Q: What is the starting design, and how does it sit on the target, an abasic site processing protein from Asticcacaulis?

Target: MWDAKTITVLAKNREGLVVDIEMHWGLIPATYTGFVESWEASTVNARLETVADLPSFQNAWTLKRRVIIPVETYVQKVSTGLNVFGGKPVAKKVAITRADGKPFGVAGIYDHAKTMDGPILSVASLTRHPGPRMAKVHDREPVVVDFENWRAWLDGSDEVDLSTPWADDAFELKPAR

Starting binder: QLSAEFFRFHGLSDAQIAELQRLYRRGRYRDYERLAQRLLGLEDAEDADEPEFRQVDPREARRRYLGDEGDRR

The two are predicted to dock like this:
């Protein structure tokens, strides 16, 4: 089980080389100067539809501070809707894997903040409106970047198309524990 | 109300789905919820709202999928 506070991502370093690097999961924008533990916003995900316009993400997005999160299985908690008479809904988990069994890359953005605890690299994963198949079980999906586009995405290219959801036949959905 | 597609995804049979639908149509919502929870095997473990990434080795992924365009450590 991963530490809920960090994940390891692929990102370009200052020399322009792609490295695997551990980042704090929950993006802390460069403008934040407080303590890490005092950062209160929920920034583990950034919605592709609004990311350019939200203060927490705007710097990272505009500066094209990009990552690829290499994933075997993406597990999403989903509401079951079982909340008769206003009770809390009960949740189930859904596991998403690439249909051919290979790993996949979830796009993300990162920022670099000088905090009272020192400099920190932190990351948000990108989510988007789901395609038709995913929509039957959840209202968001990860933004997936095909292998041939990993370098271009990390290099800041505007040519990587994020506007199309993951093709319905490209992934499998399984119940998860 | 959850869809038949969701129930099939989680392994319920058509007969089980039909029974859930009957309970709902009759207004037997408590029975519907109790049966659905039992058949879905639900546990009330509320750990987090964010996704879980079960990652491959990121160094291996970098080498394999970024090739000689990739970097070394």
């Amino acid at each position: 089980m991963w530490d809920a506070k960090t994940i390891t991502v692929l990102a370009k370093n200052r020399e322009g080389l792609v490295v695997d690097i551990e980042m704090h999961w929950g993006l802390i924008p460069a403008t934040y100067t407080g303590f890490v533990e005092s950062w209160e916003a929920s920034t583990v995900n950034a919605r592709l539809e609004t990311v350019a316009d939200l203060p927490s993400f705007q710097n990272a997005w505009t500066l094209k501070r990009r990552v690829i999160i290499p994933v075997e299985t993406y597990v999403q908690k989903v509401s079951t809707g079982l909340n008769v008479f206003g009770g809390k809904p009960v949740a189930k988990k859904v596991a998403i894997t690439r249909a051919d069994g290979k790993p996949f890359g979830v796009a993300g953005i990162y920022d670099h903040a000088k905090t009272m605890d020192g400099p920190i690299l932190s990351v948000a994963s990108l989510t988007r409106h789901p395609g038709p198949r995913m929509a039957k079980v959840h209202d968001r999906e990860p933004v997936v970047v095909d292998f041939e586009n990993w370098r271009a995405w990390l290099d800041g290219s505007d040519e990587v198309d994020l506007s199309t959801p993951w093709a319905d036949d490209a992934f499998e959905l399984k119940p998860a524990r | 109300q959850l869809s038949a597609e969701f129930f099939r995804f989680h392994g319920l049979s058509d007969a089980q789905i039909a029974e859930l639908q009957r309970l709902y149509r009759r207004g037997r919502y408590r029975d519907y919820e109790r049966l659905a929870q039992r058949l879905l095997g639900l546990e009330d473990a509320e750990d987090a709202d964010e996704p879980e990434f079960r990652q491959v080795d990121p160094r291996e992924a970098r080498r394999r999928y970024l090739g000689d365009e990739g970097d070394r450590r």

A: It is a 73-residue minibinder that the model cannot place on the target with confidence. All structures and binding outcomes here are computed, and none has been measured. Each mutant is compared with the baseline, the best design so far.

Q: Does A48E, in a binder loop, reduce predicted binding?

A: No, binding holds. Neither alanine nor glutamate gives a reliable pose, so there are no contacts to compare. The change is dropped.

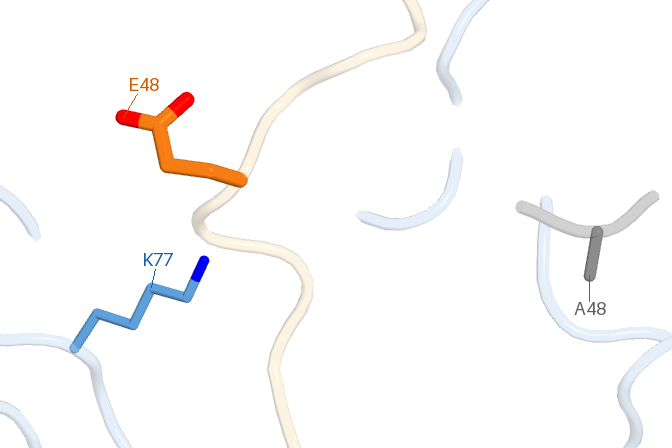
A48E near target Lys77, with the old binder laid onto the new pose, the old side chain gray, the new one orange and target residues blue. These views use one predicted model apiece and draw its polar contacts as dashes; a bond that most other predictions lack is treated as absent in the text.

Q: Is predicted binding better after E50R, P51R and F53L?

A: No, it's worse, and the baseline stays. The loop gains positive charge and the following strand loses an aromatic ring, but without a dependable pose the cause is unclear.

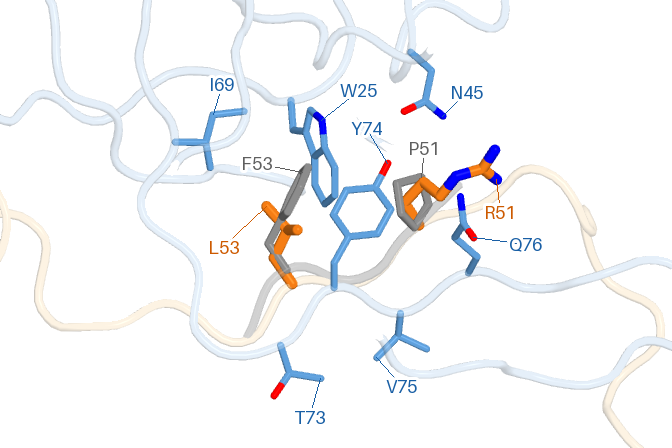
F53L and P51R with target Trp25, Ile69 and Tyr74.

Q: Is the binder expected to be worse after D71G?

A: No, it binds about the same. Removing this loop carboxylate leaves the placement uncertain, and the change is not kept.

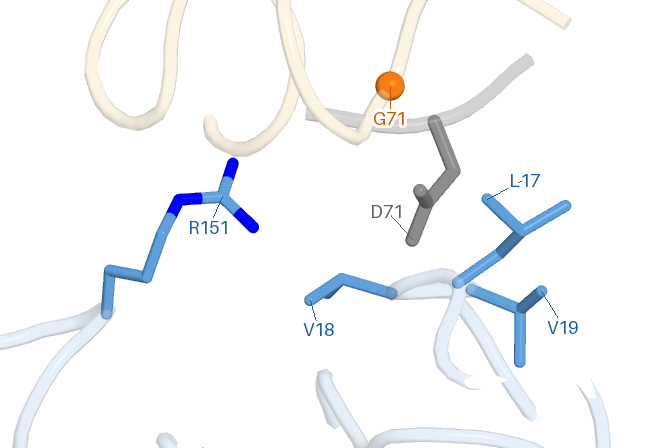
D71G with target Leu17, Val18, Val19 and Arg151.

Q: Should L42A count as a predicted gain in binding?

A: Yes, it gains binding and becomes the baseline. A confident pose appears, with Ala42, in a loop, resting against target Val90 and Lys92. The smaller side chain may let the loop lie closer to the target.

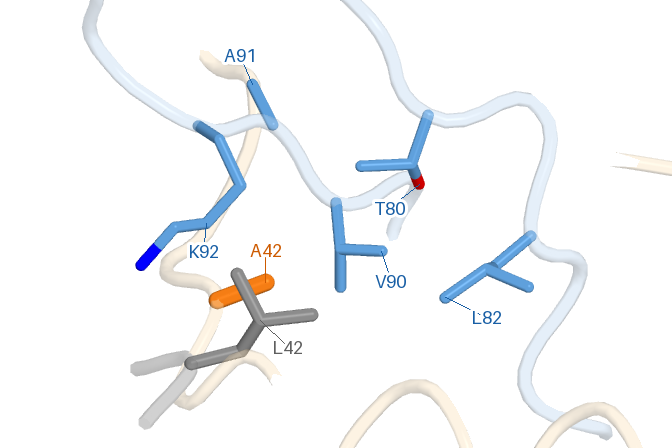
L42A with target Val90, Ala91 and Lys92.

Q: Which is modelled to bind more tightly, the baseline or a mutant with R30Y, E43M and E46R?

A: The baseline. There, Arg30 in the third helix lies against target Phe85, while the loop backbone at Glu43 and Glu46 hydrogen-bonds to target Ala91 and Lys77. The mutant has no reliable pose. Replacing acids near a lysine-rich stretch of the target may hurt, but no change is isolated.

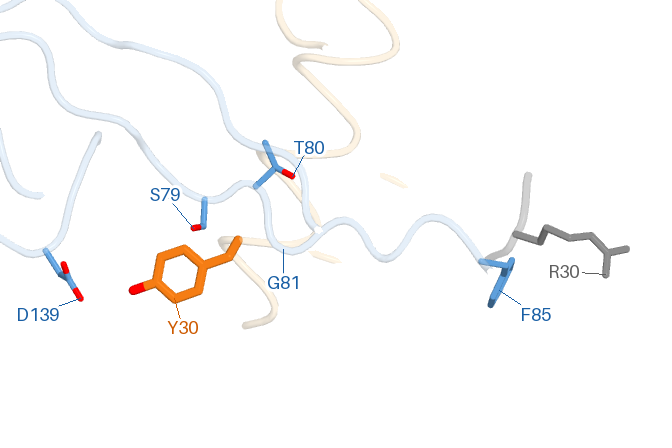
R30Y near target Thr80 and Phe85, with the mutant laid onto the earlier pose.

Q: Is the mutant with A48D, D49N, R54Y and Y65V predicted to be the better binder?

A: No, it is predicted far worse, loses its pose and is discarded. In the baseline, Ala48 only grazes the target, and Asp49's backbone bonds to target Asn45. Arg54, in the strand, pairs its backbone with target Glu72 and Thr73. Tyr65, in the fourth helix, nestles against target Pro103, Phe147 and Trp150, a patch that valine is probably too small to cover, though the other changes may contribute.

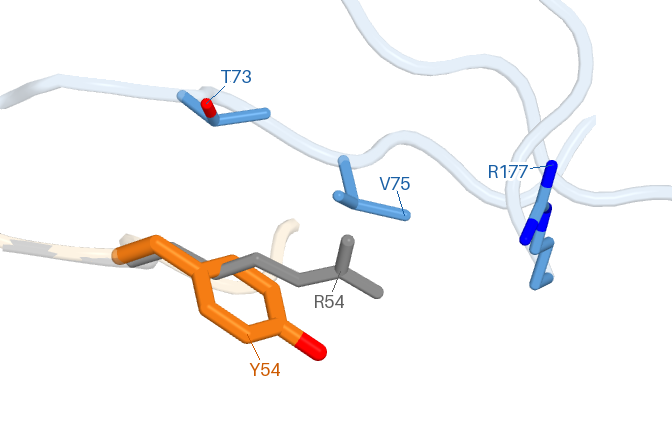
R54Y with target Thr73, Val75 and Arg177.

Q: Do H10F, D47H and G70D reduce predicted binding?

A: No, they increase it, and all are kept. In the first helix, His10 touches target Lys92, whereas the more hydrophobic Phe10 also reaches Pro175. The loop residues His47 and Asp70 only brush the target. Binder Asp49 gains a hydrogen bond to target Ser42, while Phe6 and Glu50 lose packing on target Lys92 and Trp25. Phe10 is a plausible contributor, but is not tested alone.

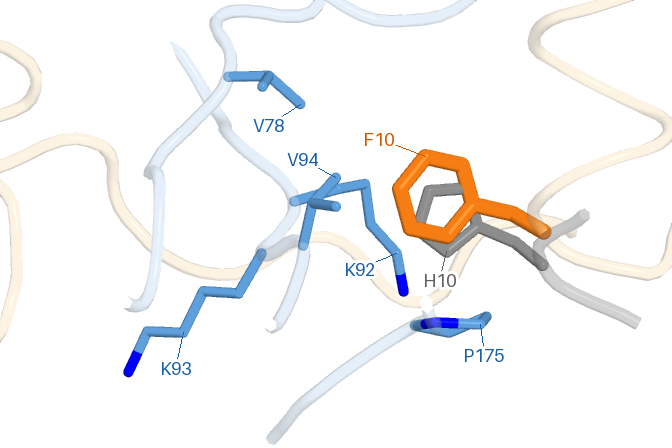
H10F with target Val78, Lys92, Val94 and Pro175.

Q: Is modelled binding better after D44Q and E52I?

A: Better, yes, and both join the baseline. Ile52 keeps the glutamate's backbone pairing with target Val75 and extends its packing to Lys77 and Lys93. Isoleucine suits a strand and can lie along the hydrocarbon part of a lysine, which may help. Gln44, like the aspartate, barely meets the target. Nearby, binder His47 gains a backbone hydrogen bond to target Lys77.

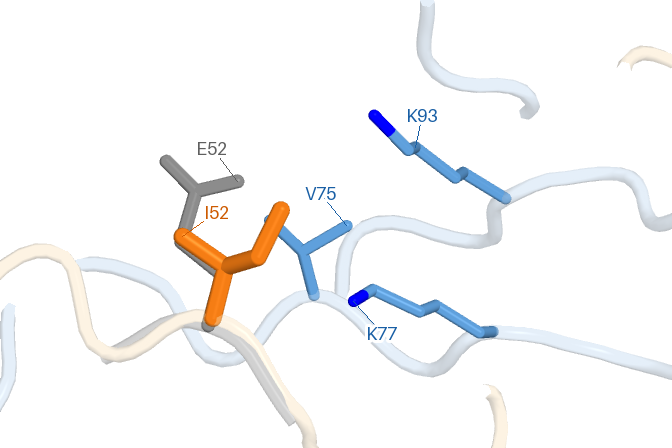
E52I with target Val75, Lys77 and Lys93.

Q: Is the binder expected to be worse after F6H, A45F, Q55I and R62Y?

A: Yes, far worse, with no trustworthy pose, so the baseline stands. There, Phe6 covers target Val78 and Val137, and Ala45 pairs its backbone with target Pro89. Gln55 hydrogen-bonds to the backbone of target Thr8 and Pro70, and Arg62 forms a salt bridge with target Asp20. Isoleucine and tyrosine cannot reproduce those polar interactions, but any of the changes could be responsible.

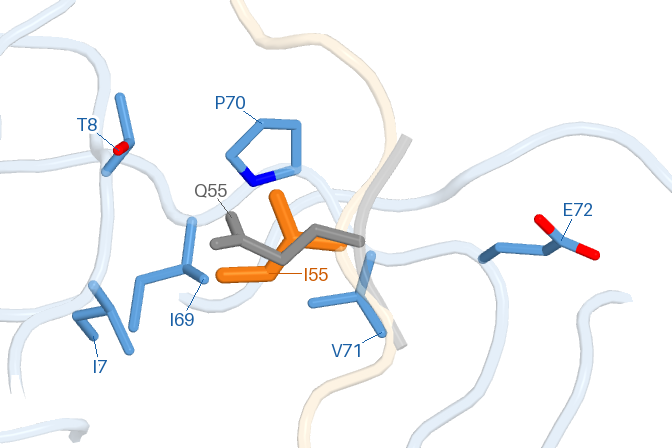
Q55I with target Thr8, Pro70 and Glu72.

Q: Should F10M, E50K, V56I and R59A count as a predicted gain?

A: No, the mutant loses a great deal of binding and is dropped. Met10 makes no lasting contact where Phe10 meets target Val78, Lys92 and Pro175, and its helix neighbors lose packing too. Lys50 trades glutamate's salt bridge with target Lys5 for one with Asp3. Positions 56 and 59 keep their contacts, so the changes at 10 and 50 seem likelier causes.

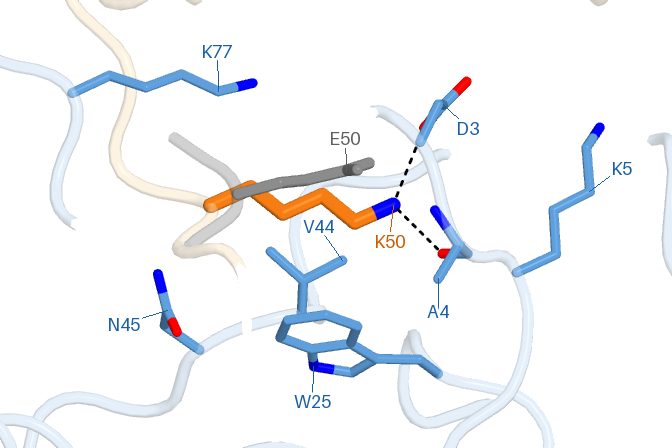
E50K with target Asp3, Lys5, Trp25 and Val44.

Q: Which is modelled to bind more tightly, D68N or the baseline?

A: Neither; they look equivalent, and Asp68 stays. This loop position has no stable contact in either. Binder Asp70 loses its bonds to target Val18 and Arg151, which suggests that they matter little.

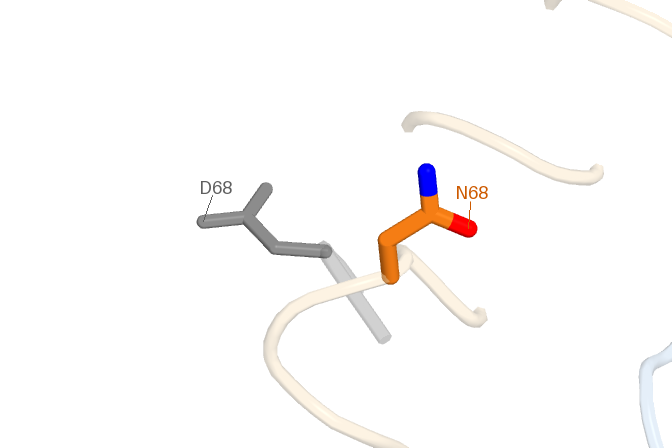
D68N, with no target residue close enough to draw.

Q: Is the mutant with F10L and E33D predicted to be the better binder?

A: No, it is predicted far worse and is set aside. The pose becomes uncertain, leaving neither Phe10's contacts nor the packing of Glu33, in the third helix, on target Leu82. Like methionine, leucine lacks a flat ring, which position 10 may need, though the shorter Asp33 could also matter.

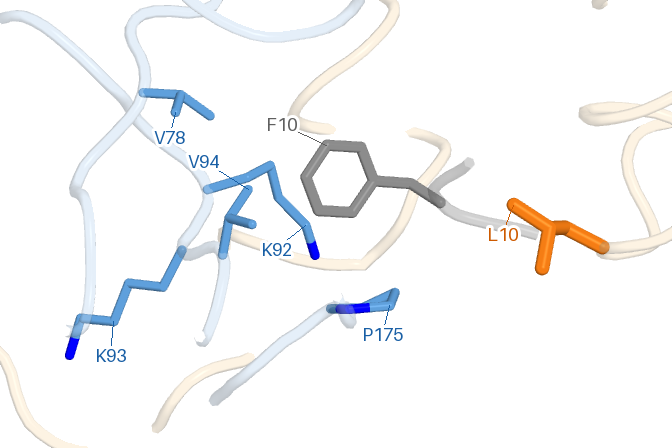
F10L near target Val78, Lys92 and Pro175, with the mutant laid onto the earlier pose.

Q: Do E5D, I17V, A45V and V56I reduce predicted binding?

A: No, they increase it, and all carry forward. Val45 keeps alanine's backbone bond to target Pro89 and adds packing on Ala91, perhaps filling a small gap. Asp5 still touches target Lys136, Ile56 still meets target Pro70, Glu72 and Pro103, and Val17 stays off the interface. Binder Phe10 and Arg72 gain target Val94 and Val19 respectively, while Asp70 loses its salt bridge. The credit belongs to the group.

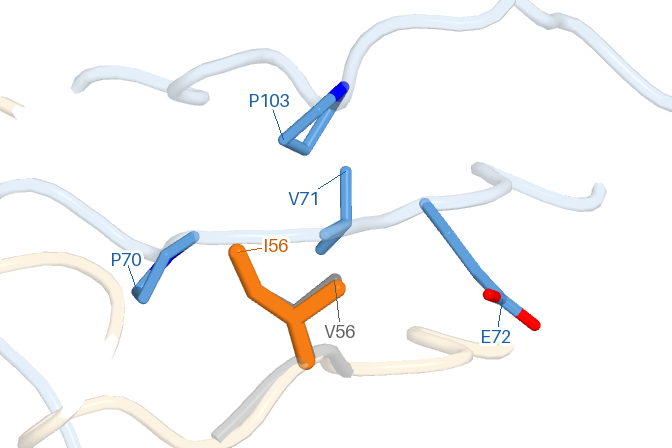
V56I with target Pro70, Glu72 and Pro103.

Q: Is predicted binding better after E43L and E50M?

A: No, it's far worse, so the baseline remains. With no reliable pose, Glu43's backbone pairing with target Ala91 is gone, as are Glu50's salt bridge with target Lys5 and its packing on Trp25 and Val44. Both changes remove negative charge near target lysines, a possible cause.

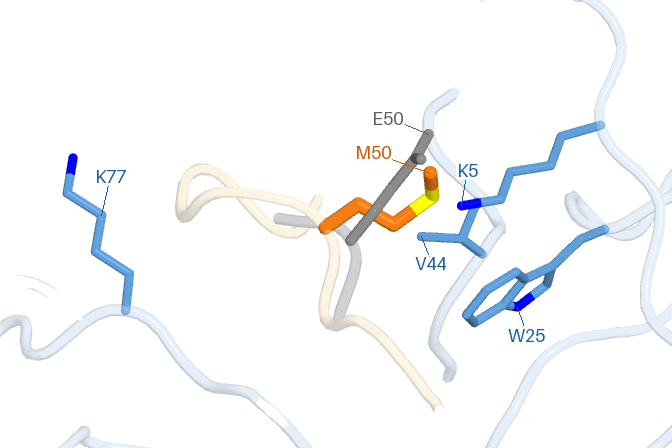
E50M with target Lys5, Trp25, Val44 and Lys77.

Q: Is the binder expected to be worse after G41T and E50D?

A: Yes, far worse, and neither is kept. Asp50 retains target Val44 and the backbone bond to Lys77 but loses Lys5 and Trp25, suggesting that length matters as well as charge. Thr41 skims target Lys92 as glycine does, but may restrict the loop. The first helix also loses packing.

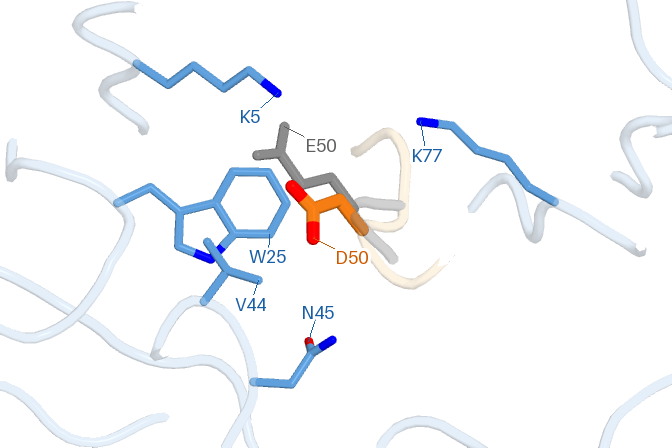
E50D with target Lys5, Trp25, Val44 and Lys77.

Q: Which design is best overall?

A: The one combining E5D, H10F, I17V, L42A, D44Q, A45V, D47H, E52I, V56I and G70D. It has a confident interface and is predicted to bind far better than the start.

Final binder: QLSADFFRFFGLSDAQVAELQRLYRRGRYRDYERLAQRLLGAEQVEHADEPIFRQIDPREARRRYLGDEDDRR

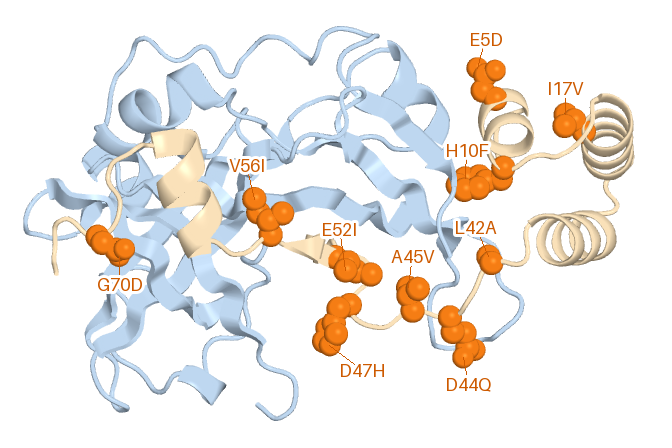
The final complex, with the target pale blue, the binder pale orange and the changed side chains as orange spheres.

Q: What does this target want from a binder?

A: The predictions favor a small residue at binder position 42, the only gain traced to a single change. The loop and strand that follow bond through their backbone to target Pro89, Ala91 and the stretch from Glu72 to Lys77, with branched hydrophobic side chains fitting at 45, 52 and 56.

Aromatic rings supply much of the modelled packing: Phe6, Phe9 and Phe10 around target Val94, Val137 and Pro175, Phe53 against target Trp25 and Tyr74, and Tyr65 against target Phe147 and Trp150. Glu50 pairs with target Lys5, Gln55 with target backbone, and Arg62 with target Asp20.

The predictions argue against replacing the rings at 10, 53 and 65 with aliphatic side chains, shortening Glu50, or removing the charge at 43 or 50. Those warnings all come from combined changes, so each is tentative.